# Substitutions in a nanobody designed against a DUF2958 protein

The target was a DUF2958 domain-containing protein from *Moraxella osloensis*.

Target sequence: MKNSAYVPPRQLNALTEEQKAKIDEIFDTMPKTYEQDGLGDEAVAHLHYMVETPNGYTCHWFITEKDMEEPQYQAFGLVRLHNWPSELGYISLVELCEIDSMKLDLDFKPTTLSQIYATYLNAA

Starting nanobody, numbered sequentially along the chain: EVQLVESGGGLVQAGGSLRLSCAASGSISNVNMLGWYRQAPGKQRVVVASIDFQGRILYSNSVKGRFTISRDNAKNTVYLQMNSLKPEDTAVYYCWLFFFDDGDYWGQGTQVTVSS

Modelled complex:
């Protein structure tokens, strides 16, 4: 697969060929930096990375645009760390995959930021 | 196991300044997020300021422009510079470290009291 560097290492060996092809298609077709400028909360996230700590805290990265260049040091999206309010910002997919407990959500479907706030981020 | 010890709290007049320190017993270089929380009497503990693993700094709206969070990895210490203090800032201030692979660690807290 072309994008193995952006799949958490613990998951990579367990992916089916269908899952690998799906991930590569998402990266091939998702917007690049600036391509969703002006959409505000209607911007669409195409990837979801997450961590659940041993004591039950969760962190989320919802990627709306990939970097214009390889490696993906400056992807863009919505970050929710622990119970701190979410914020938009640049996200290094390379650095995310260096985190041992990181997971790529294989069931994630393209979702607007407005819907993410309503569904993933509405818990106290 | 990491232990956190806060210092620098005390009684101060409104408009004054305090600098809080949080000494960690181990390295903070690999922490994924760190920060300060505070708890006023009868209220929930709430976030004041944080730094994440990418160096992004966040402040609560009530302290923006008055408080500054910083870290010194060589000394394993986190700081909170508090300027223009108000009676509403009166609380116990807690240092907090967060590791994605291990969870969080809290200090025992330091009291800040701002008199009018």
């Amino acid at each position: 697969m072309k994008n193995s560097a952006y799949v958490p290492p613990r998951q990579l060996n367990a992916l089916t060929e269908e899952q690998k092809a799906k991930i590569d298609e998402i990266f091939d077709t998702m917007p690049k930096t600036y391509e969703q400028d002006g959409l505000g909360d209607e911007a669409v996230a195409h990837l979801h990375y997450m961590v659940e700590t041993p004591n039950g805290y969760t962190c989320h990265w919802f990627i709306t645009e990939k970097d214009m260049e390889e490696p993906q040091y400056q992807a863009f999206g919505l970050v929710r760390l622990h119970n701190w309010p979410s914020e938009l910002g640049y996200i290094s997919l390379v650095e995310l995959c260096e985190i041992d407990s990181m997971k790529l959500d294989l069931d994630f479907k393209p979702t607007t930021l407005s819907q993410i706030y309503a569904t993933y981020l509405n818990a106290a | 196991e990491v232990q956190l010890v806060e210092s620098g709290g005390g009684l101060v007049q409104a408009g004054g300044s305090l600098r809080l320190s949080c000494a960690a017993s181990g390295s903070i270089s690999n922490v994924n997020m760190l920060g300060w929380y505070r708890q006023a009497p009868g209220k929930q503990r709430v976030v004041v300021a944080s730094i994440d693993f990418q160096g992004r700094i966040l402040y609560s709206n009530s302290v923006k422009g008055r408080f500054t969070i910083s870290r010194d990895n060589a000394k394993n210490t986190v700081y909170l510079q508090m300027n223009s203090l108000k009676p509403e800032d009166t609380a116990v201030y807690y240092c907090w470290l967060f590791f994605f692979d291990d969870g969080d660690y809290w200090g025992q807290g330091t009291q800040v009291t701002v008199s009018s």

The structures and binding outcomes were all computational predictions, and none was measured.

## Ser50Ala/Leu58Asn

In the nanobody's CDR2, Ser50 grazed target Trp84, while Leu58 lay against Trp84 and Glu87. The double substitution ranked better than the start and became the working design. Ala50 now packed on Trp84, and Asn58 stayed on that ring but left Glu87. A methyl group probably suited the indole better than a hydroxyl, although the two effects could not be separated.

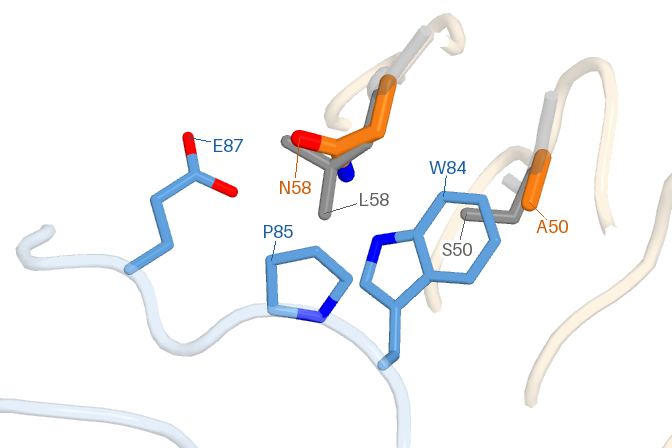
Ser50Ala/Leu58Asn beside target Trp84 and Glu87, with old side chains in gray, new ones in orange and target residues in blue. Here and below, any dashes link polar atoms that lie close in one sampled model; the text goes by what most predictions agree on, which may be fewer bonds.

## Asp104Trp

Asp104 in CDR3 rested on target Tyr57 and hydrogen-bonded to it. With tryptophan there, the design was expected to be a weaker binder and was set aside. It could not be placed reliably on the target, plausibly because a bulky indole could not stand in for a small hydrogen-bond acceptor.

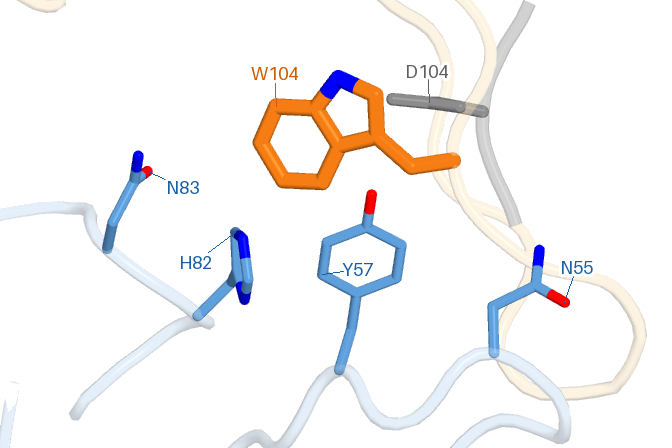
Asp104Trp near target Asn55 and Tyr57.

## Arg56Ser/Phe100Tyr

Arg56 in CDR2 brushed target Val79, Glu87, Gly89 and Tyr90, whereas Phe100 in CDR3 sat among target Val51, Cys59, Trp61, Leu81 and Ile99. The modelled interaction weakened, and the pair was dropped. The binding mode became uncertain. Either the lost charge near Glu87 or the hydroxyl added in nonpolar surroundings could have been responsible.

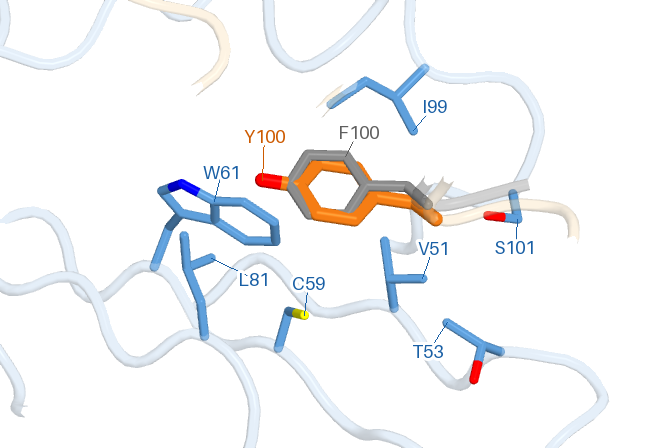
Phe100Tyr among target Val51, Cys59, Trp61 and Ile99.

## Phe99Tyr/Asp102Asn

Two CDR3 residues made only glancing contact, Phe99 with target Thr53 and Asp102 with target Pro54. Substituting both left the ranking about the same, and the working design was retained. The new side chains were equally peripheral, which probably explained why an extra hydroxyl and a lost charge mattered little.

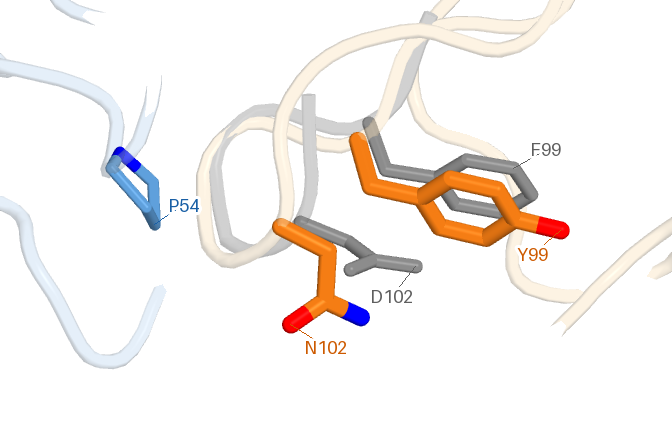
Phe99Tyr/Asp102Asn with target Pro54.

## Ala50Lys

Ala50 packed against target Trp84. Lysine was expected neither to help nor to hurt and was not adopted. It also lay on Trp84, but nanobody Met33 and Asn58 lost their packing there, while nanobody Gln54 gained a hydrogen bond to the backbone of target Ser92. These changes may have cancelled out.

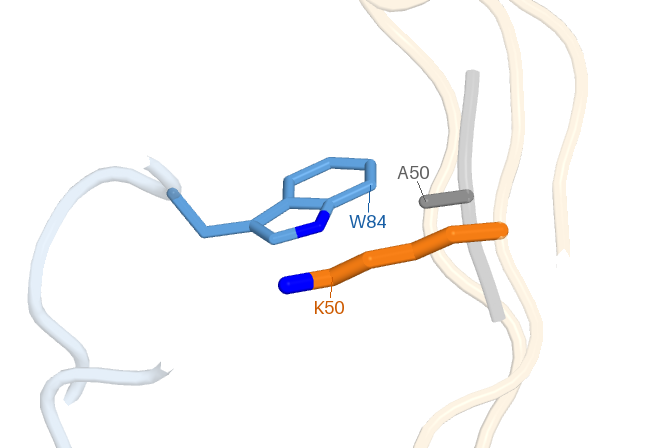
Ala50Lys beside target Trp84.

## Asn58Leu/Phe98Ile

Asn58 lay on target Trp84, and Phe98 in CDR3 covered target Thr53, Tyr57 and Cys59. This design ranked worse and was discarded. No dependable arrangement of the complex emerged. Isoleucine, which branches close to the backbone, may have fitted poorly, but restoring Leu58 could also have contributed.

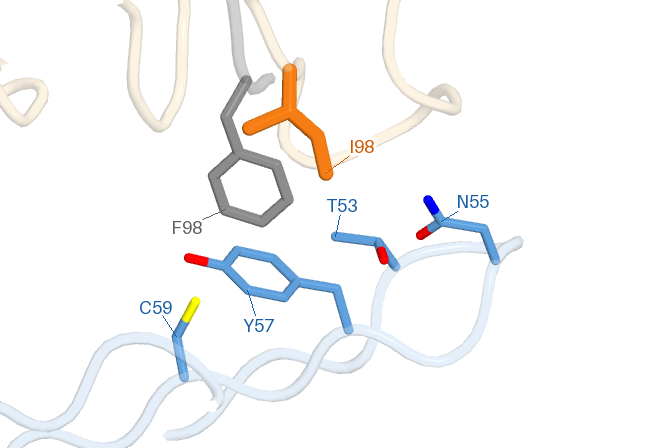
Phe98Ile near target Thr53, Tyr57 and Cys59.

## Ala50Ser/Asn58Ser

Both Ala50 and Asn58 contacted target Trp84. With serine at each position, the modelled interaction was essentially unchanged, so the working design stood. Ser50 packed on Trp84, and Ser58 hydrogen-bonded to target Glu87. Nanobody Tyr37 also gained a hydrogen bond to Trp84, and nanobody Trp96 packed against it. This region apparently accepted several arrangements of small residues.

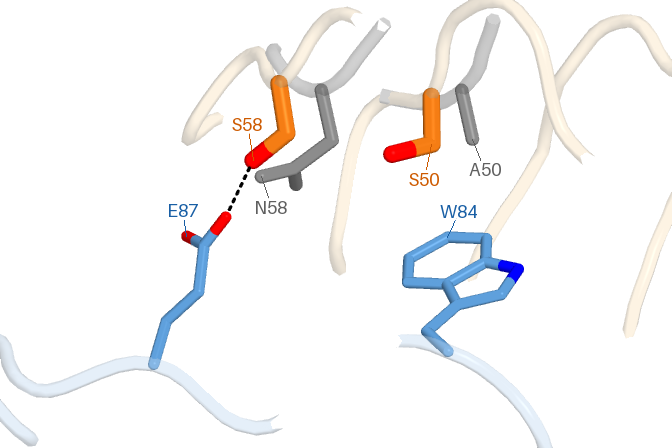
Ala50Ser/Asn58Ser beside target Trp84 and Glu87.

## Gly103Arg

Gly103 in CDR3 lightly touched target Pro54 and Asn55. Arginine was expected to hurt greatly and was rejected. The model no longer positioned the nanobody with confidence. A long side chain may have crowded this target loop, or CDR3 may have needed the backbone freedom of glycine.

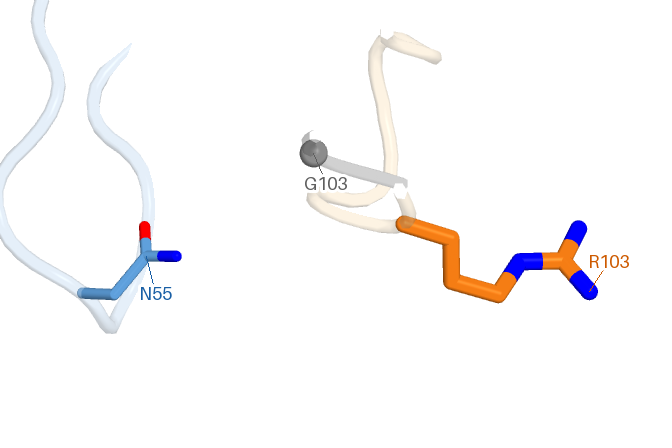
Gly103Arg near target Asn55.

## Phe100Tyr

This design replaced only Phe100, whose ring was surrounded by target Val51, Cys59, Trp61, Leu81 and Ile99. It was expected to be a weaker binder and was not kept. Its placement was again uncertain, showing that tyrosine could cause this without Arg56Ser. The largely nonpolar pocket probably lacked room or a partner for the hydroxyl.

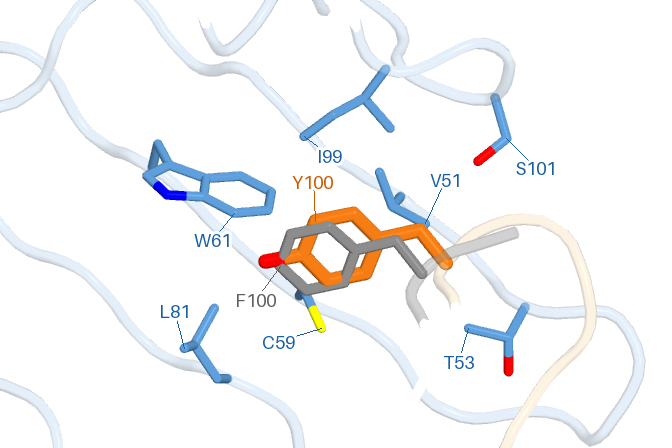
Phe100Tyr with target Val51, Cys59, Trp61, Leu81 and Ile99.

## Asp52Pro/Phe98Leu

Asp52 in CDR2 just reached target Leu81, while Phe98 packed on target Thr53, Tyr57 and Cys59. The modelled interaction became much stronger, and this became the working design.

Pro52 skimmed Leu81 and Trp84 of the target, and Leu98 packed only on Tyr57. Nanobody Gln54 gained hydrogen bonds to target Glu95 and the Ser92 backbone, and nanobody Tyr37 gained one to Trp84, although Asn58 lost its packing on that ring. Removing a charge from a hydrophobic surface and shrinking residue 98 may have let the nanobody seat better, but neither was tested alone.

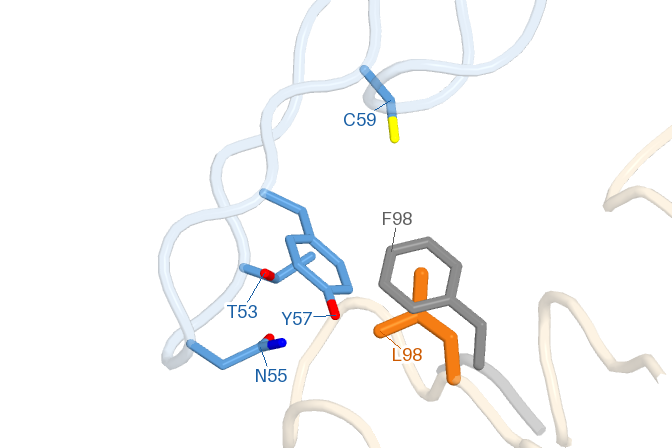
Phe98Leu near target Thr53, Tyr57 and Cys59.

## Pro52Ser/Phe100Val

Pro52 lay at the edge of target Leu81 and Trp84, and Phe100 contacted target Val51, Cys59, Trp61 and Ile99. The design ranked far worse and was abandoned. Ser52 grazed only Leu81, and Val100 no longer reached Cys59 or Trp61. Nanobody Arg56 and Asn58 picked up contacts with target Glu87, but these apparently could not offset an underfilled pocket and a more polar residue 52.

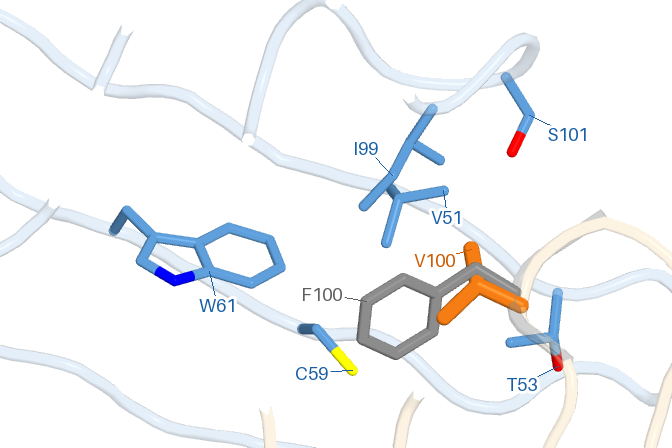
Phe100Val among target Val51, Cys59, Trp61 and Ile99.

## Asn32Met

Asn32 in CDR1 had only a marginal contact with target Ile99. Methionine gave a much weaker modelled interaction and was not carried forward. Met32 packed on target Cys59, while nanobody Phe100 lost that contact, suggesting competition for the same space. Nanobody Gln54 also lost its hydrogen bond to target Glu95, and nanobody Trp96 came away from target Trp84, though Asn58 returned to it.

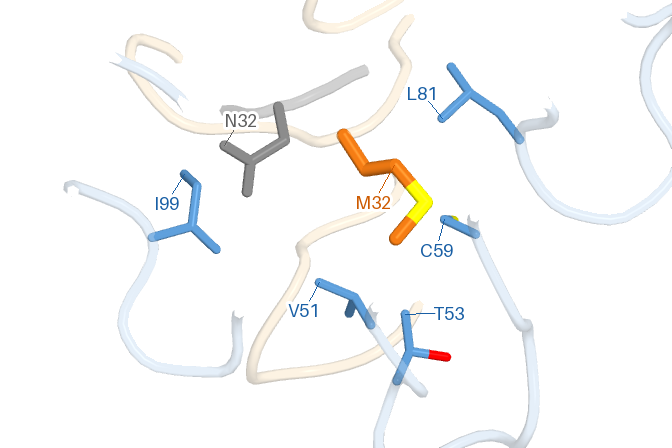
Asn32Met near target Cys59 and Ile99.

## Gln54His

Gln54 in CDR2 hydrogen-bonded to target Glu95 and the backbone of Ser92. Histidine ranked worse, so glutamine stayed. His54 kept the Glu95 bond and packed on target Ile91, Ser92 and Leu96, but lost the backbone bond. At target Trp84, nanobody Tyr37 and Trp96 lost contacts while Asn58 regained one. The rigid ring may have shifted the nanobody where a flexible amide could adapt.

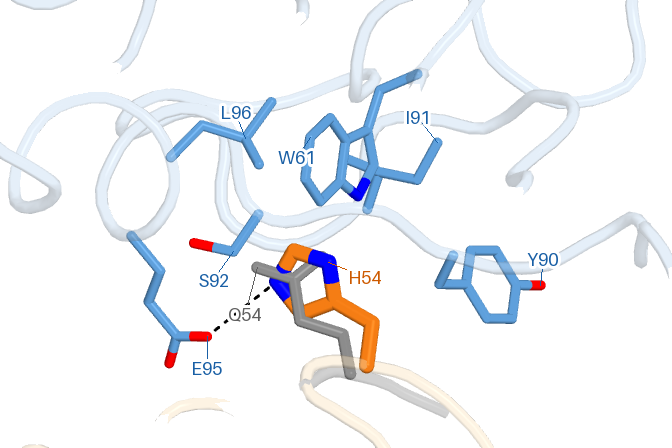
Gln54His beside target Ile91, Ser92, Glu95 and Leu96.

## Pro52Leu

Pro52 made little contact with target Leu81 and Trp84. Leucine was expected to give a stronger binder and entered the working design. It packed on both residues, probably filling hydrophobic space that proline had left open.

Nanobody Phe53 now reached Leu81, Arg56 settled against target Glu87, and Tyr37 moved its hydrogen bond from Trp84 to target Tyr57. In exchange, nanobody Met33 left Trp84, and Gln54 lost its bond to the target's Ser92 backbone.

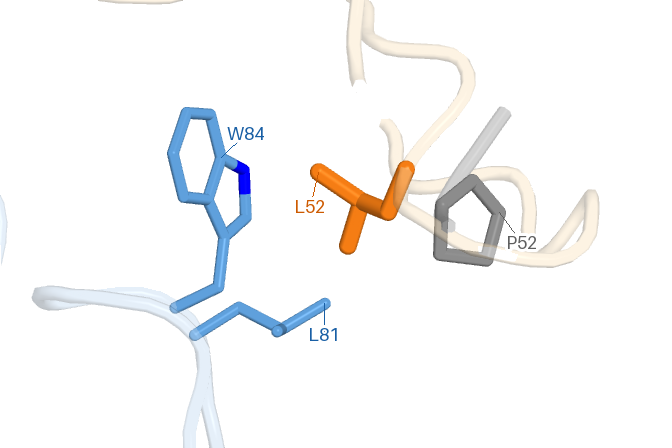
Pro52Leu beside target Leu81 and Trp84.

## Phe100Leu/Asp101Arg

Phe100 packed on target Val51, Thr53, Cys59, Trp61 and Ile99. Its CDR3 neighbor Asp101 lay against target Ile99 and Asp100, despite the like charge, and hydrogen-bonded to the backbone of Asp100 and Ser101 and to Ser101 itself. Together the substitutions were expected to hurt severely, and neither was kept.

Leu100 retained packing only on Val51 and Ile99, adding a backbone hydrogen bond to Ser101. Arg101 formed a salt bridge with target Asp100 but lost the aspartate's hydrogen bonds. Complementary charge apparently could not repay the combined loss of packing and polar contacts.

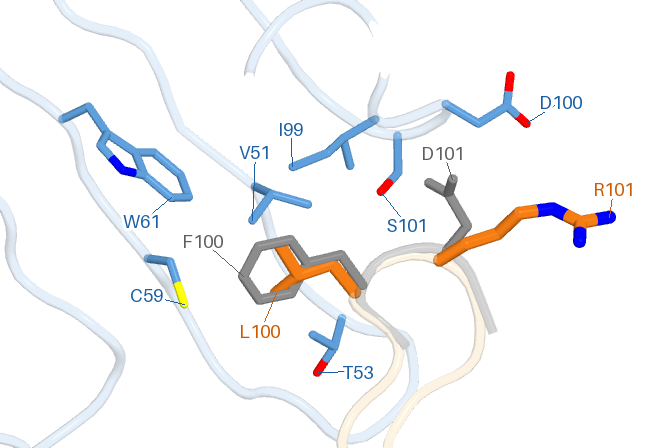
Phe100Leu/Asp101Arg with target Val51, Cys59, Trp61, Ile99, Asp100 and Ser101.

## Leu52Trp/Asp101Glu

Leu52 rested on target Leu81 and Trp84, and Asp101 hydrogen-bonded to the target loop at Asp100 and Ser101. This design was expected to be a far weaker binder and was set aside. Both new residues kept most of those contacts, so the local picture did not explain the size of the drop. Added bulk may have displaced the nanobody, since its Tyr37, Phe53 and Trp96 lost contact with target Tyr57, Leu81 and Trp84, respectively, although Arg56 and Asp104 made new hydrogen bonds.

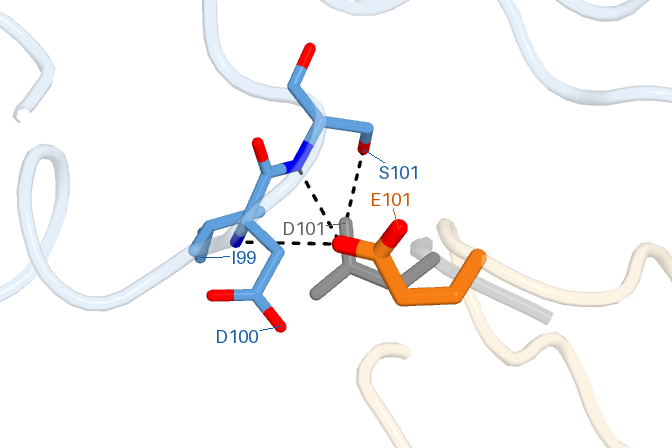
Asp101Glu beside target Ile99, Asp100 and Ser101.

## Leu98Phe/Gly103Glu

Leu98 packed on target Thr53 and Tyr57, while Gly103 skirted target Pro54 and Asn55. The pair ranked worse, leaving the working design unchanged. Phe98 reached the same partners as leucine, and Glu103 only grazed Asn55. Nanobody Met33, Tyr37 and Phe100 lost contact with target Leu81, Tyr57 and Thr53, respectively. Either larger side chain could have disturbed the fit.

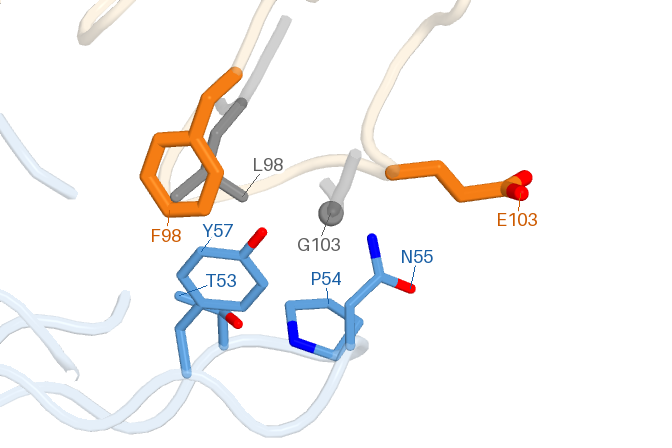
Leu98Phe/Gly103Glu near target Thr53, Pro54, Asn55 and Tyr57.

## Arg56Asn/Gly103Ser

Arg56 now packed against target Glu87 and formed a salt bridge with it, and Gly103 remained close to target Pro54 and Asn55. The modelled interaction weakened sharply, and the design was rejected. Its orientation on the target was unresolved. Losing the salt bridge, constraining the glycine position, or both could have accounted for this.

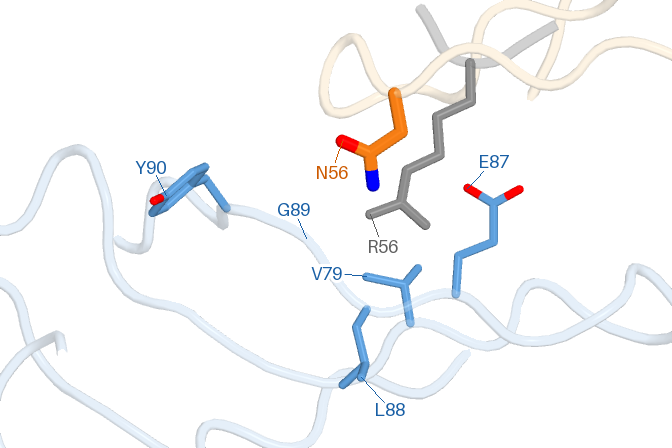
Arg56Asn near target Val79, Glu87 and Tyr90.

## The final design and what the predictions favored

The best design carried Ser50Ala/Asp52Leu/Leu58Asn/Phe98Leu. It ranked far better than the start, and its interface was predicted with confidence.

Final nanobody: EVQLVESGGGLVQAGGSLRLSCAASGSISNVNMLGWYRQAPGKQRVVVAAILFQGRINYSNSVKGRFTISRDNAKNTVYLQMNSLKPEDTAVYYCWLLFFDDGDYWGQGTQVTVSS

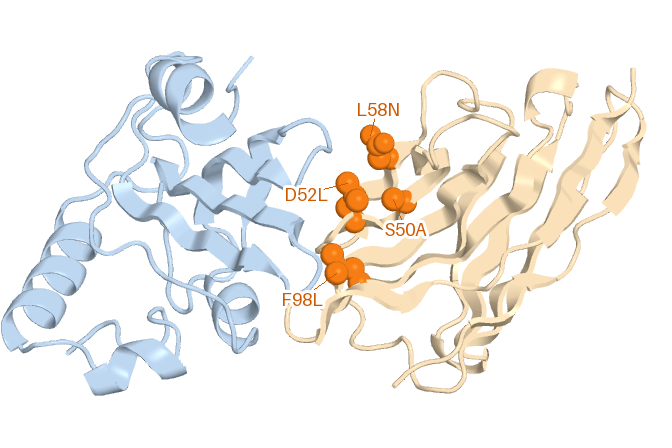
The final complex, with the target in pale blue, the nanobody in pale orange and side chains that differ from the start as orange spheres.

The predictions favored closely fitted nonpolar side chains at the center of the interface. Phenylalanine at nanobody position 100 suited the target pocket of Val51, Thr53, Cys59, Trp61 and Ile99, with nanobody Phe53 nearby on Trp61, Leu81, Leu96 and Ile99. Leucine at 52 covered target Leu81 and Trp84, and leucine at 98, never tested alone, lay on target Thr53 and Tyr57. Nanobody Met33, Val47 and Trp96 completed the packing but were not varied.

Around this core, the favored design placed a flexible amide at 54 toward target Glu95, arginine at 56 toward Glu87, and aspartate at 101 against the Asp100–Ser101 loop. Nanobody Tyr37 and Asp104 hydrogen-bonded to target Tyr57 and Asn55, respectively. Positions 50 and 58 allowed some variety, and 99 and 102 tolerated conservative substitutions.

The predictions argued against tyrosine at 100, methionine at 32, histidine at 54, tryptophan at 104 and arginine at 103. Less directly, because the evidence came from paired substitutions, they discouraged shrinking Phe100, replacing Arg56 or Asp101, enlarging Leu52 to tryptophan, or giving Gly103 even a small side chain.